Designing a minibinder against threonylcarbamoyl-AMP synthase

A loop phenylalanine stands out at this site on threonylcarbamoyl-AMP synthase from Shewanella frigidimarina, beside a hydrophobic patch of strands and a stretch of polar and basic residues.

The target sequence: MLQLQPSAVATTIQQGGVIAYPTEAVFGLGCDPDNDSAIEKLLVVKQRPWQKGLILVASSFEQLLPYLDITQLTEQQLQFAQSKWPGPFTFVMPIQSHVSKLLCGEFDSIAVRVSAHPVVRELCDTLNKPLVSTSANLAGEQPVVDAQHIITDFSDKIDALILGKLGEQRQPSTIIDARSGQILRNGS

The starting 64-residue binder: MPDLENDLKFADAMVVEEPDDDDDDYYIVTLLREKADPPEEKKYKVKKKDVKEVLQQWRFTDDH

Structure prediction before any mutation:
Amino acid sequence: MLQLQPSAVATTIQQGGVIAYPTEAVFGLGCDPDNDSAIEKLLVVKQRPWQKGLILVASSFEQLLPYLDITQLTEQQLQFAQSKWPGPFTFVMPIQSHVSKLLCGEFDSIAVRVSAHPVVRELCDTLNKPLVSTSANLAGEQPVVDAQHIITDFSDKIDALILGKLGEQRQPSTIIDARSGQILRNGS
Amino acid sequence: MPDLENDLKFADAMVVEEPDDDDDDYYIVTLLREKADPPEEKKYKVKKKDVKEVLQQWRFTDDH
């Protein structure tokens, strides 16, 4: 397992690698959203059923546009989502037809966030695209909050650990369905 | 339903079925933990109007 600065991530992601990286509250696992083999590797590492799909994190809304079918959203629905970003809000939005089934799972939508976390933003800026994101833990286990836990439990399973600090957020993100406005998970 | 929320975290799969009785306001939601030893299942009676939200909650059990 490599240990990388965020600016050195591109080769690992382009080769279909799975990375661990600090986020607002916990360490996340990520990979290239356009590489199904990388996504499958991430799901095996996490022991996550593909049916749940995965979240995309980005440094800007523009990075998310290729994955979203915004014609199914009103201007007001889009403006509401963008008013929360960058920030700890994840929106479930309609998907473009070419988006991998592994990202949306059994759903007709994808969960997306524009992160305010400086490491996440630097990663996405370096790659000029979103990253797949999920908590760095096995299903039902506590999320990882320090780099040593990643080194101990994931070094033989993933390709790189991204160096950096967790943010100061203590709650998971709020999740909102962009079409209905329904709060699916309340972060506060 | 703290028990439902906790059990969602461990479920490998979810099956939604109509009940055997004539109560058409509810689905039977079965949470499967097929990777457990022995394999486990738990059943919940969930109002039909709430099932979509339960599926979305299951969807996000391991995110931040």
């Amino acid at each position: 397992m490599l240990q990388l600065q965020p600016s050195a991530v591109a080769t690992t992601i382009q080769q279909g690698g799975v990375i661990a990286y600090p986020t607002e509250a916990v360490f996340g696992l990520g990979c290239d959203p356009d590489n199904d083999s990388a996504i499958e590797k991430l799901l095996v590492v996490k022991q996550r059923p593909w049916q749940k799909g995965l979240i995309l994190v980005a440094s800007s809304f523009e990075q998310l546009l290729p994955y979203l079918d915004i014609t199914q959203l009103t201007e007001q629905q889009l403006q509401f989502a963008q008013s929360k970003w960058p920030g700890p809000f994840t929106f479930v939005m309609p998907i473009q037809s070419h988006v991998s089934k592994l990202l949306c799972g059994e759903f007709d939508s994808i969960a997306v966030r524009v992160s305010a976390h400086p490491v996440v933003r630097e990663l996405c800026d370096t790659l000029n695209k979103p990253l797949v994101s999920t908590s760095a833990n096995l299903a039902g286990e506590q999320p990882v909050v320090d780099a040593q836990h990643i080194i101990t439990d994931f070094s033989d399973k993933i390709d790189a650990l991204i160096l950096g600090k967790l943010g100061e957020q203590r709650q998971p993100s709020t999740i909102i369905d962009a079409r209905s406005g329904q709060i699916l998970r309340n972060g506060s | 339903m703290p028990d439902l929320e906790n059990d969602l975290k461990f479920a490998d799969a979810m099956v939604v079925e109509e009940p055997d009785d004539d109560d058409d306001d509810y689905y039977i939601v079965t949470l499967l933990r097929e990777k457990a030893d022995p394999p486990e299942e738990k059943k919940y009676k969930v109002k039909k109007k709430d099932v979509k939200e339960v599926l979305q909650q299951w969807r996000f059990t391991d995110d931040h």

The binder's second helix lies against that phenylalanine, target F107, and its tail, D62 to H64, reaches toward target S135 and S173. All structures and binding effects here are computed, not measured. Each variant mutates the reference, meaning the best binder so far, initially the starting design.

1. H64Q replaces the terminal histidine, which rests on target V26 and hydrogen-bonds through its backbone to target S135, S173 and R185. Predicted affinity holds steady. Glutamine keeps most of these contacts, adds target P172 and trades the S135 bond for one to target R113. Reliance on the backbone probably explains the tolerance.

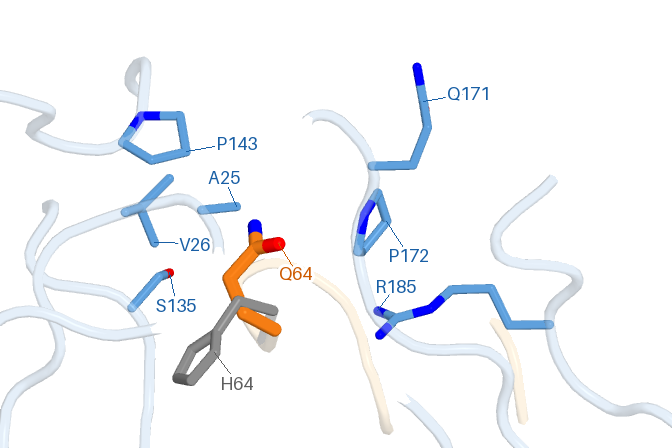
H64Q, with the old side chain gray, the new one orange and target residues, including V26, P172 and R185, blue. Each close-up shows one of several predicted models, with close polar atoms joined by dashes; the discussion ignores those that don't recur across predictions.

2. L55Y+D62H+D63I+H64S changes a leucine lying on target F107 and the whole tail, whose target partners include N137, I55 and V26. Computed binding is about the same. Binder Y55 hydrogen-bonds to target E106, H62 keeps a bond to the target G140 backbone, and I63 meets target R48, I55 and T134. Gains may offset the lost N137 and V26 contacts.

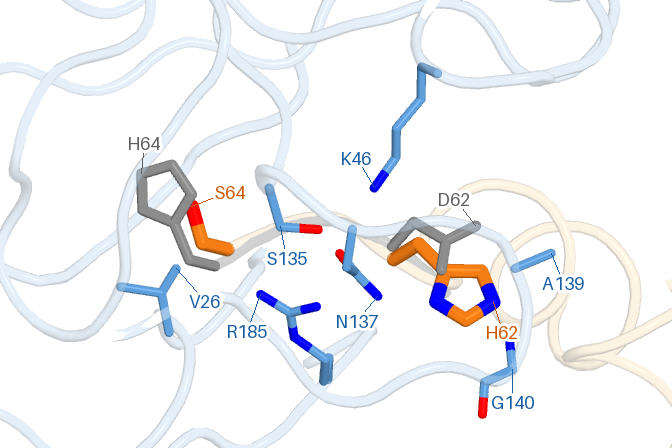
D62H and H64S near target V26, S135, N137 and G140.

3. In L8P+A11S+Q56D+H64I, the first two original residues graze target K52, Q56 lies on target F107 and L184, and H64 on target V26. The combination is expected to make little difference. Binder D56 retains only L184, while I64 settles against target S133, T134 and S135, and P8 reaches target G140, perhaps in compensation.

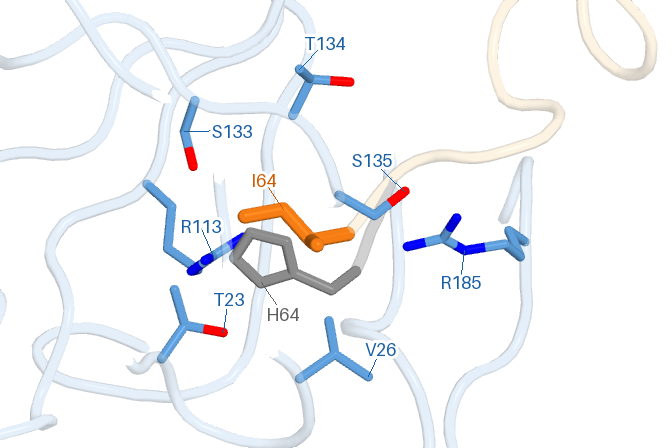
H64I beside target V26, S133, T134 and S135.

4. D12M+F60M alters an aspartate at the edge of target P49 and the phenylalanine seated among target I55, V92, A111 and I175. Predicted affinity falls slightly. The variant cannot be placed reliably, so its contacts are unknown. A flexible methionine may fill that hydrophobic pocket less well than a ring, but the mutations are not separated.

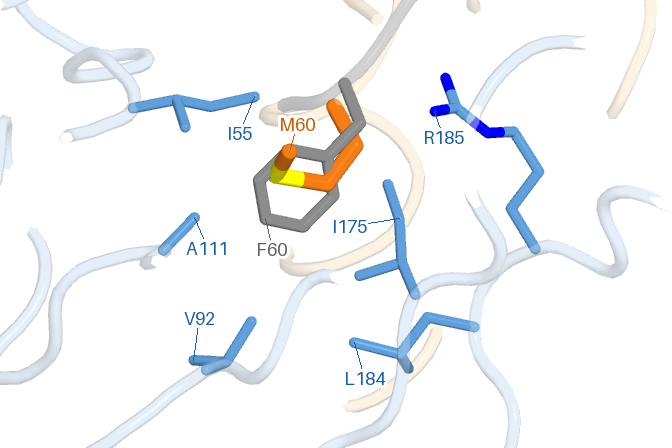
F60M with target I55, V92, A111 and I175.

5. L55S+Q56Y changes neighbours that both touch target F107, with Q56 also on target L184. Computed binding stays level. Serine nearly lets go of F107, whereas tyrosine spans target V92, F107 and L184, so the larger side chain may recover what the smaller gives up.

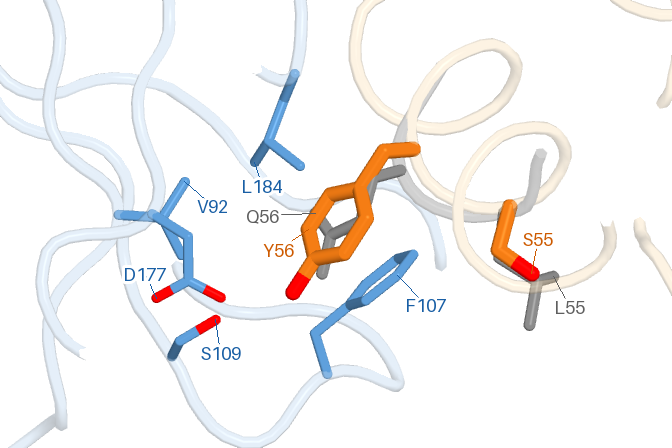
L55S and Q56Y near target V92, F107 and L184.

6. K35Y replaces a loop lysine that only brushes target Q47. It is expected neither to help nor to hurt. The tyrosine finds no lasting partner, which suggests a peripheral position.

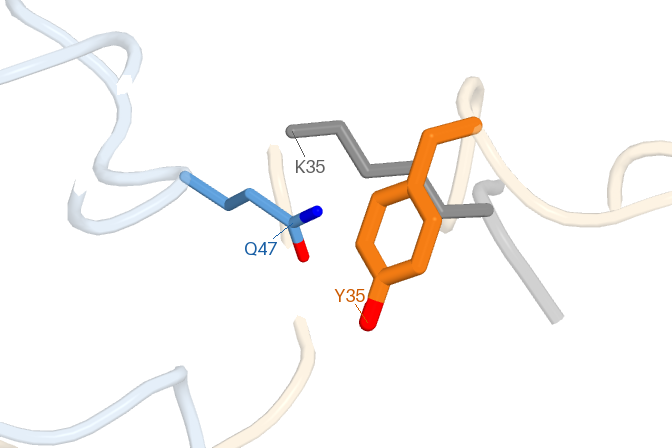
K35Y and target Q47.

7. H64Y puts a larger ring in place of the histidine on target V26. Predicted affinity rises, and this variant becomes the reference. Tyrosine lies against target S135, N137 and P143, and binder D63 gains a hydrogen bond to the S135 backbone. Since glutamine brings no gain here, the broad aromatic surface is a plausible cause.

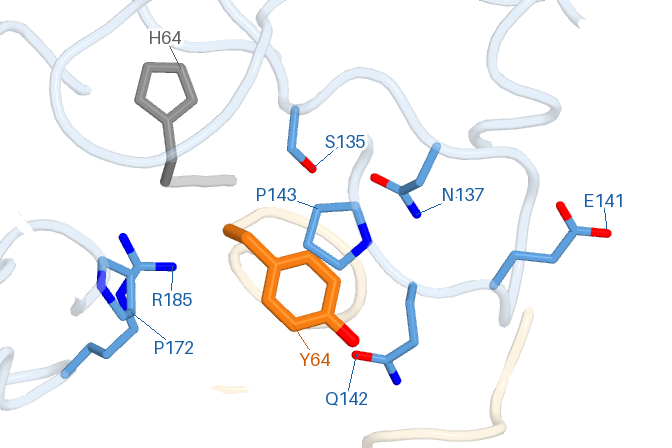
H64Y among target S135, N137, P143 and P172.

8. E53S shortens a glutamate that touches and hydrogen-bonds to target Q182. Computed binding hardly moves. Serine still makes the hydrogen bond, so the charge and length appear dispensable.

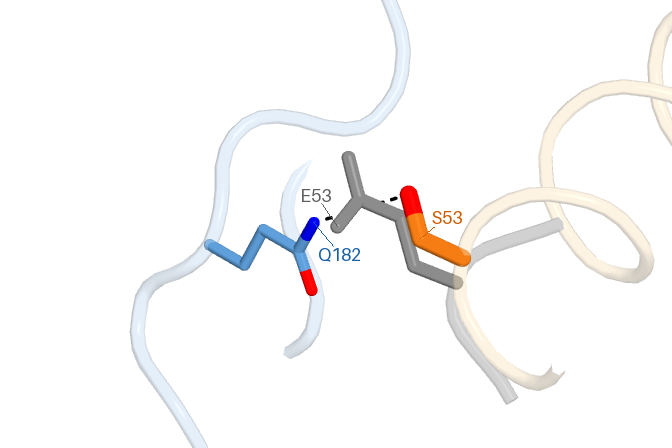
E53S beside target Q182.

9. E53R+R59S changes that same glutamate and an arginine that lies on target F107 and hydrogen-bonds to target S109. The variant is expected to bind about as well as the reference. Binder S59 keeps F107 and a backbone bond to target R48, while binder Q56 picks up S109, possibly covering for the arginine.

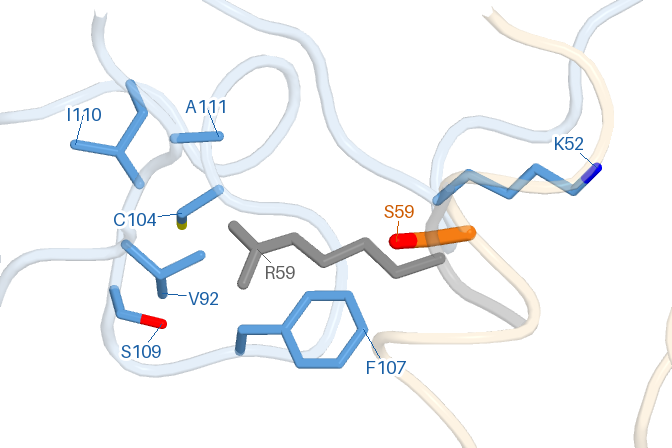
R59S near target K52, F107 and S109.

10. D62L swaps out an aspartate that hydrogen-bonds to target N137 and the target G140 backbone while resting on target A139. Computed binding goes down. Leucine makes only glancing contacts with this loop. The likely problem is a side chain unable to hydrogen-bond, more than lost charge, since histidine is tolerated in variant 2.

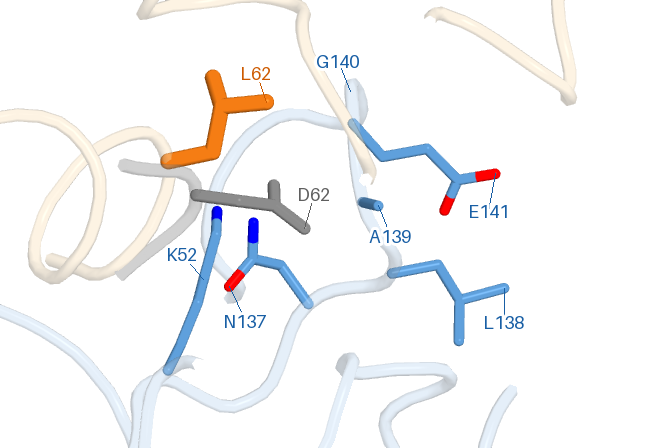
D62L with target N137, A139 and G140.

11. E18D+K52Y+E53S+Q56M changes two residues without steady partners, the glutamate on target Q182, and the glutamine on target F107 and L184. This is expected to be a stronger binder, and all four mutations join the reference. Binder Y52 hydrogen-bonds to target D177, M56 offers F107 and L184 a more hydrophobic surface, and binder W58 now reaches F107 too. Y52 and M56 are the likeliest contributors, though neither is tested alone.

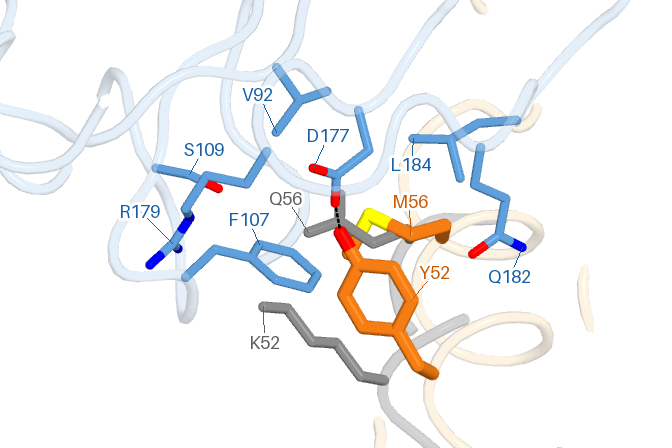
K52Y and Q56M near target F107, D177 and L184.

12. Y64I exchanges the tyrosine on target S135, N137 and P143 for a branched aliphatic residue. Predicted affinity is essentially unchanged, so tyrosine stays. Isoleucine nestles against target V26, S133, T134 and S135, with backbone bonds to target R113, S173 and R185. Hydrophobic bulk, aromatic or not, may therefore be what counts here.

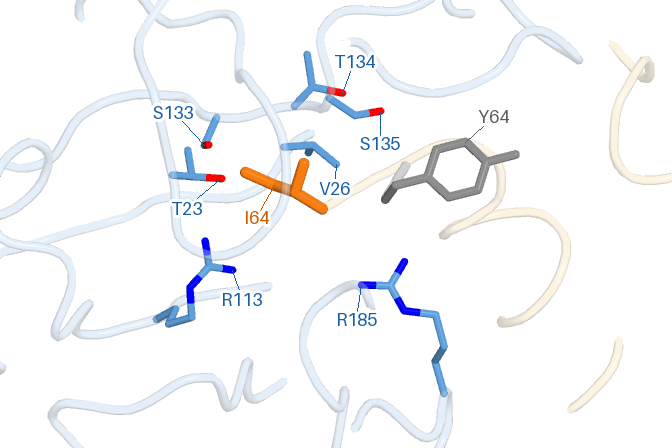
Y64I among target V26, R113, S133 and S135.

13. L8Q+A11V+W58H+F60I alters two residues that skim target K52, the tryptophan on target Q51, K52 and F107, and the phenylalanine on target V92, A111 and I175. Predicted affinity falls sharply. No dependable bound structure emerges. Losing both large aromatics probably undermines the helix's hold, although no single mutation can be blamed.

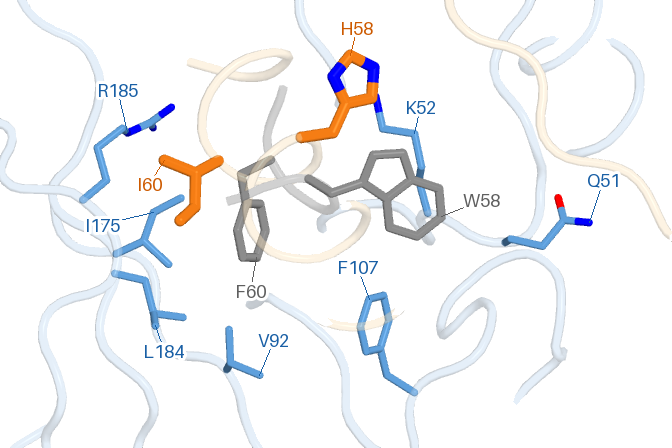
W58H and F60I with target Q51, K52, V92 and I175.

14. D22G+K45R changes a loop residue and a strand residue, neither in regular contact with the target. Computed binding remains much as it was. The replacements make no steady contacts either, presumably because both lie outside the interface.

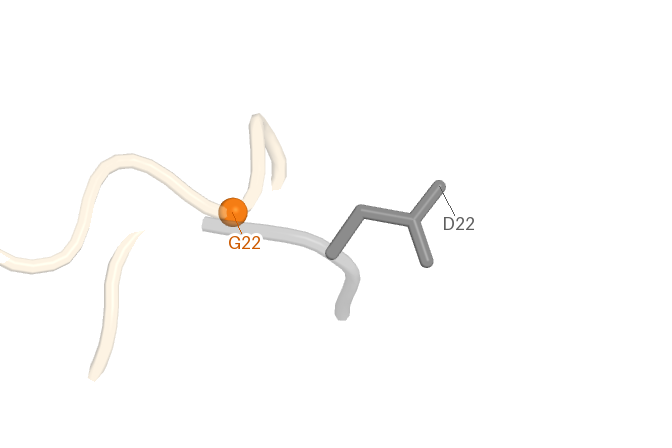
D22G, with no target residue close enough to draw.

15. M14I+T61V replaces a methionine grazing target E106 and a threonine that hydrogen-bonds to target K52 and, through its backbone, target R48. The pair is expected to help and is carried forward. Binder I14 has no stable partner and V61 scarcely reaches target K52, so their own contacts do not explain the gain. It may be indirect: binder W58 and R59 form new hydrogen bonds with that lysine, and binder F10 meets target G140.

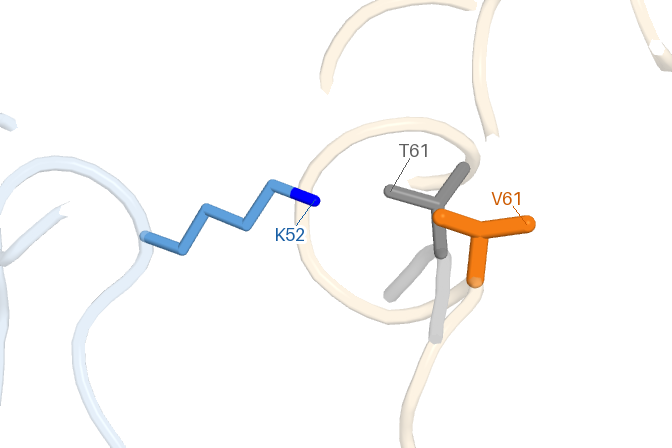
T61V beside target K52.

16. I28T changes a strand isoleucine with no persistent target contact. Predicted affinity shows no real shift, and the reference stands. Threonine also finds no partner, consistent with a position that contributes little to the interface.

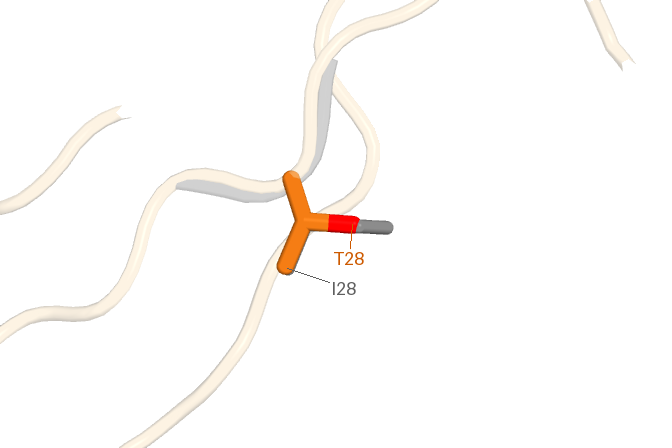
I28T, with no target residue near enough to show.

The best design is variant 15, which carries M14I+E18D+K52Y+E53S+Q56M+T61V+H64Y. It is expected to be a far stronger binder than the start, though its modelled interface is only moderately confident.

Its sequence: MPDLENDLKFADAIVVEDPDDDDDDYYIVTLLREKADPPEEKKYKVKKKDVYSVLMQWRFVDDY

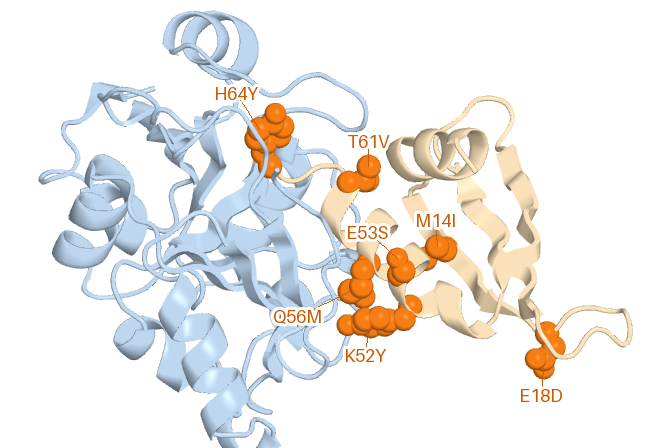
The final complex, with the target pale blue, the binder pale orange and side chains that differ from the start as orange spheres.

The predictions favor an interface carried by the binder's second helix and tail. They favor keeping F60 in the pocket of target I55, V92, A111 and I175, and W58 against target Q51, K52 and F107. Binder position 62 appears to need a hydrogen-bonding side chain; in the final design its aspartate forms a salt bridge with target K52, as binder D63 does with target R48. Position 64 suits a bulky, largely hydrophobic residue such as tyrosine or isoleucine. Binder Y52 facing target D177, M56 on target F107 and L184, and V61 are favored as parts of combinations. The changes to avoid are a purely hydrophobic residue at 62 and, judging from combined mutations, loss of the large aromatics at 58 and 60.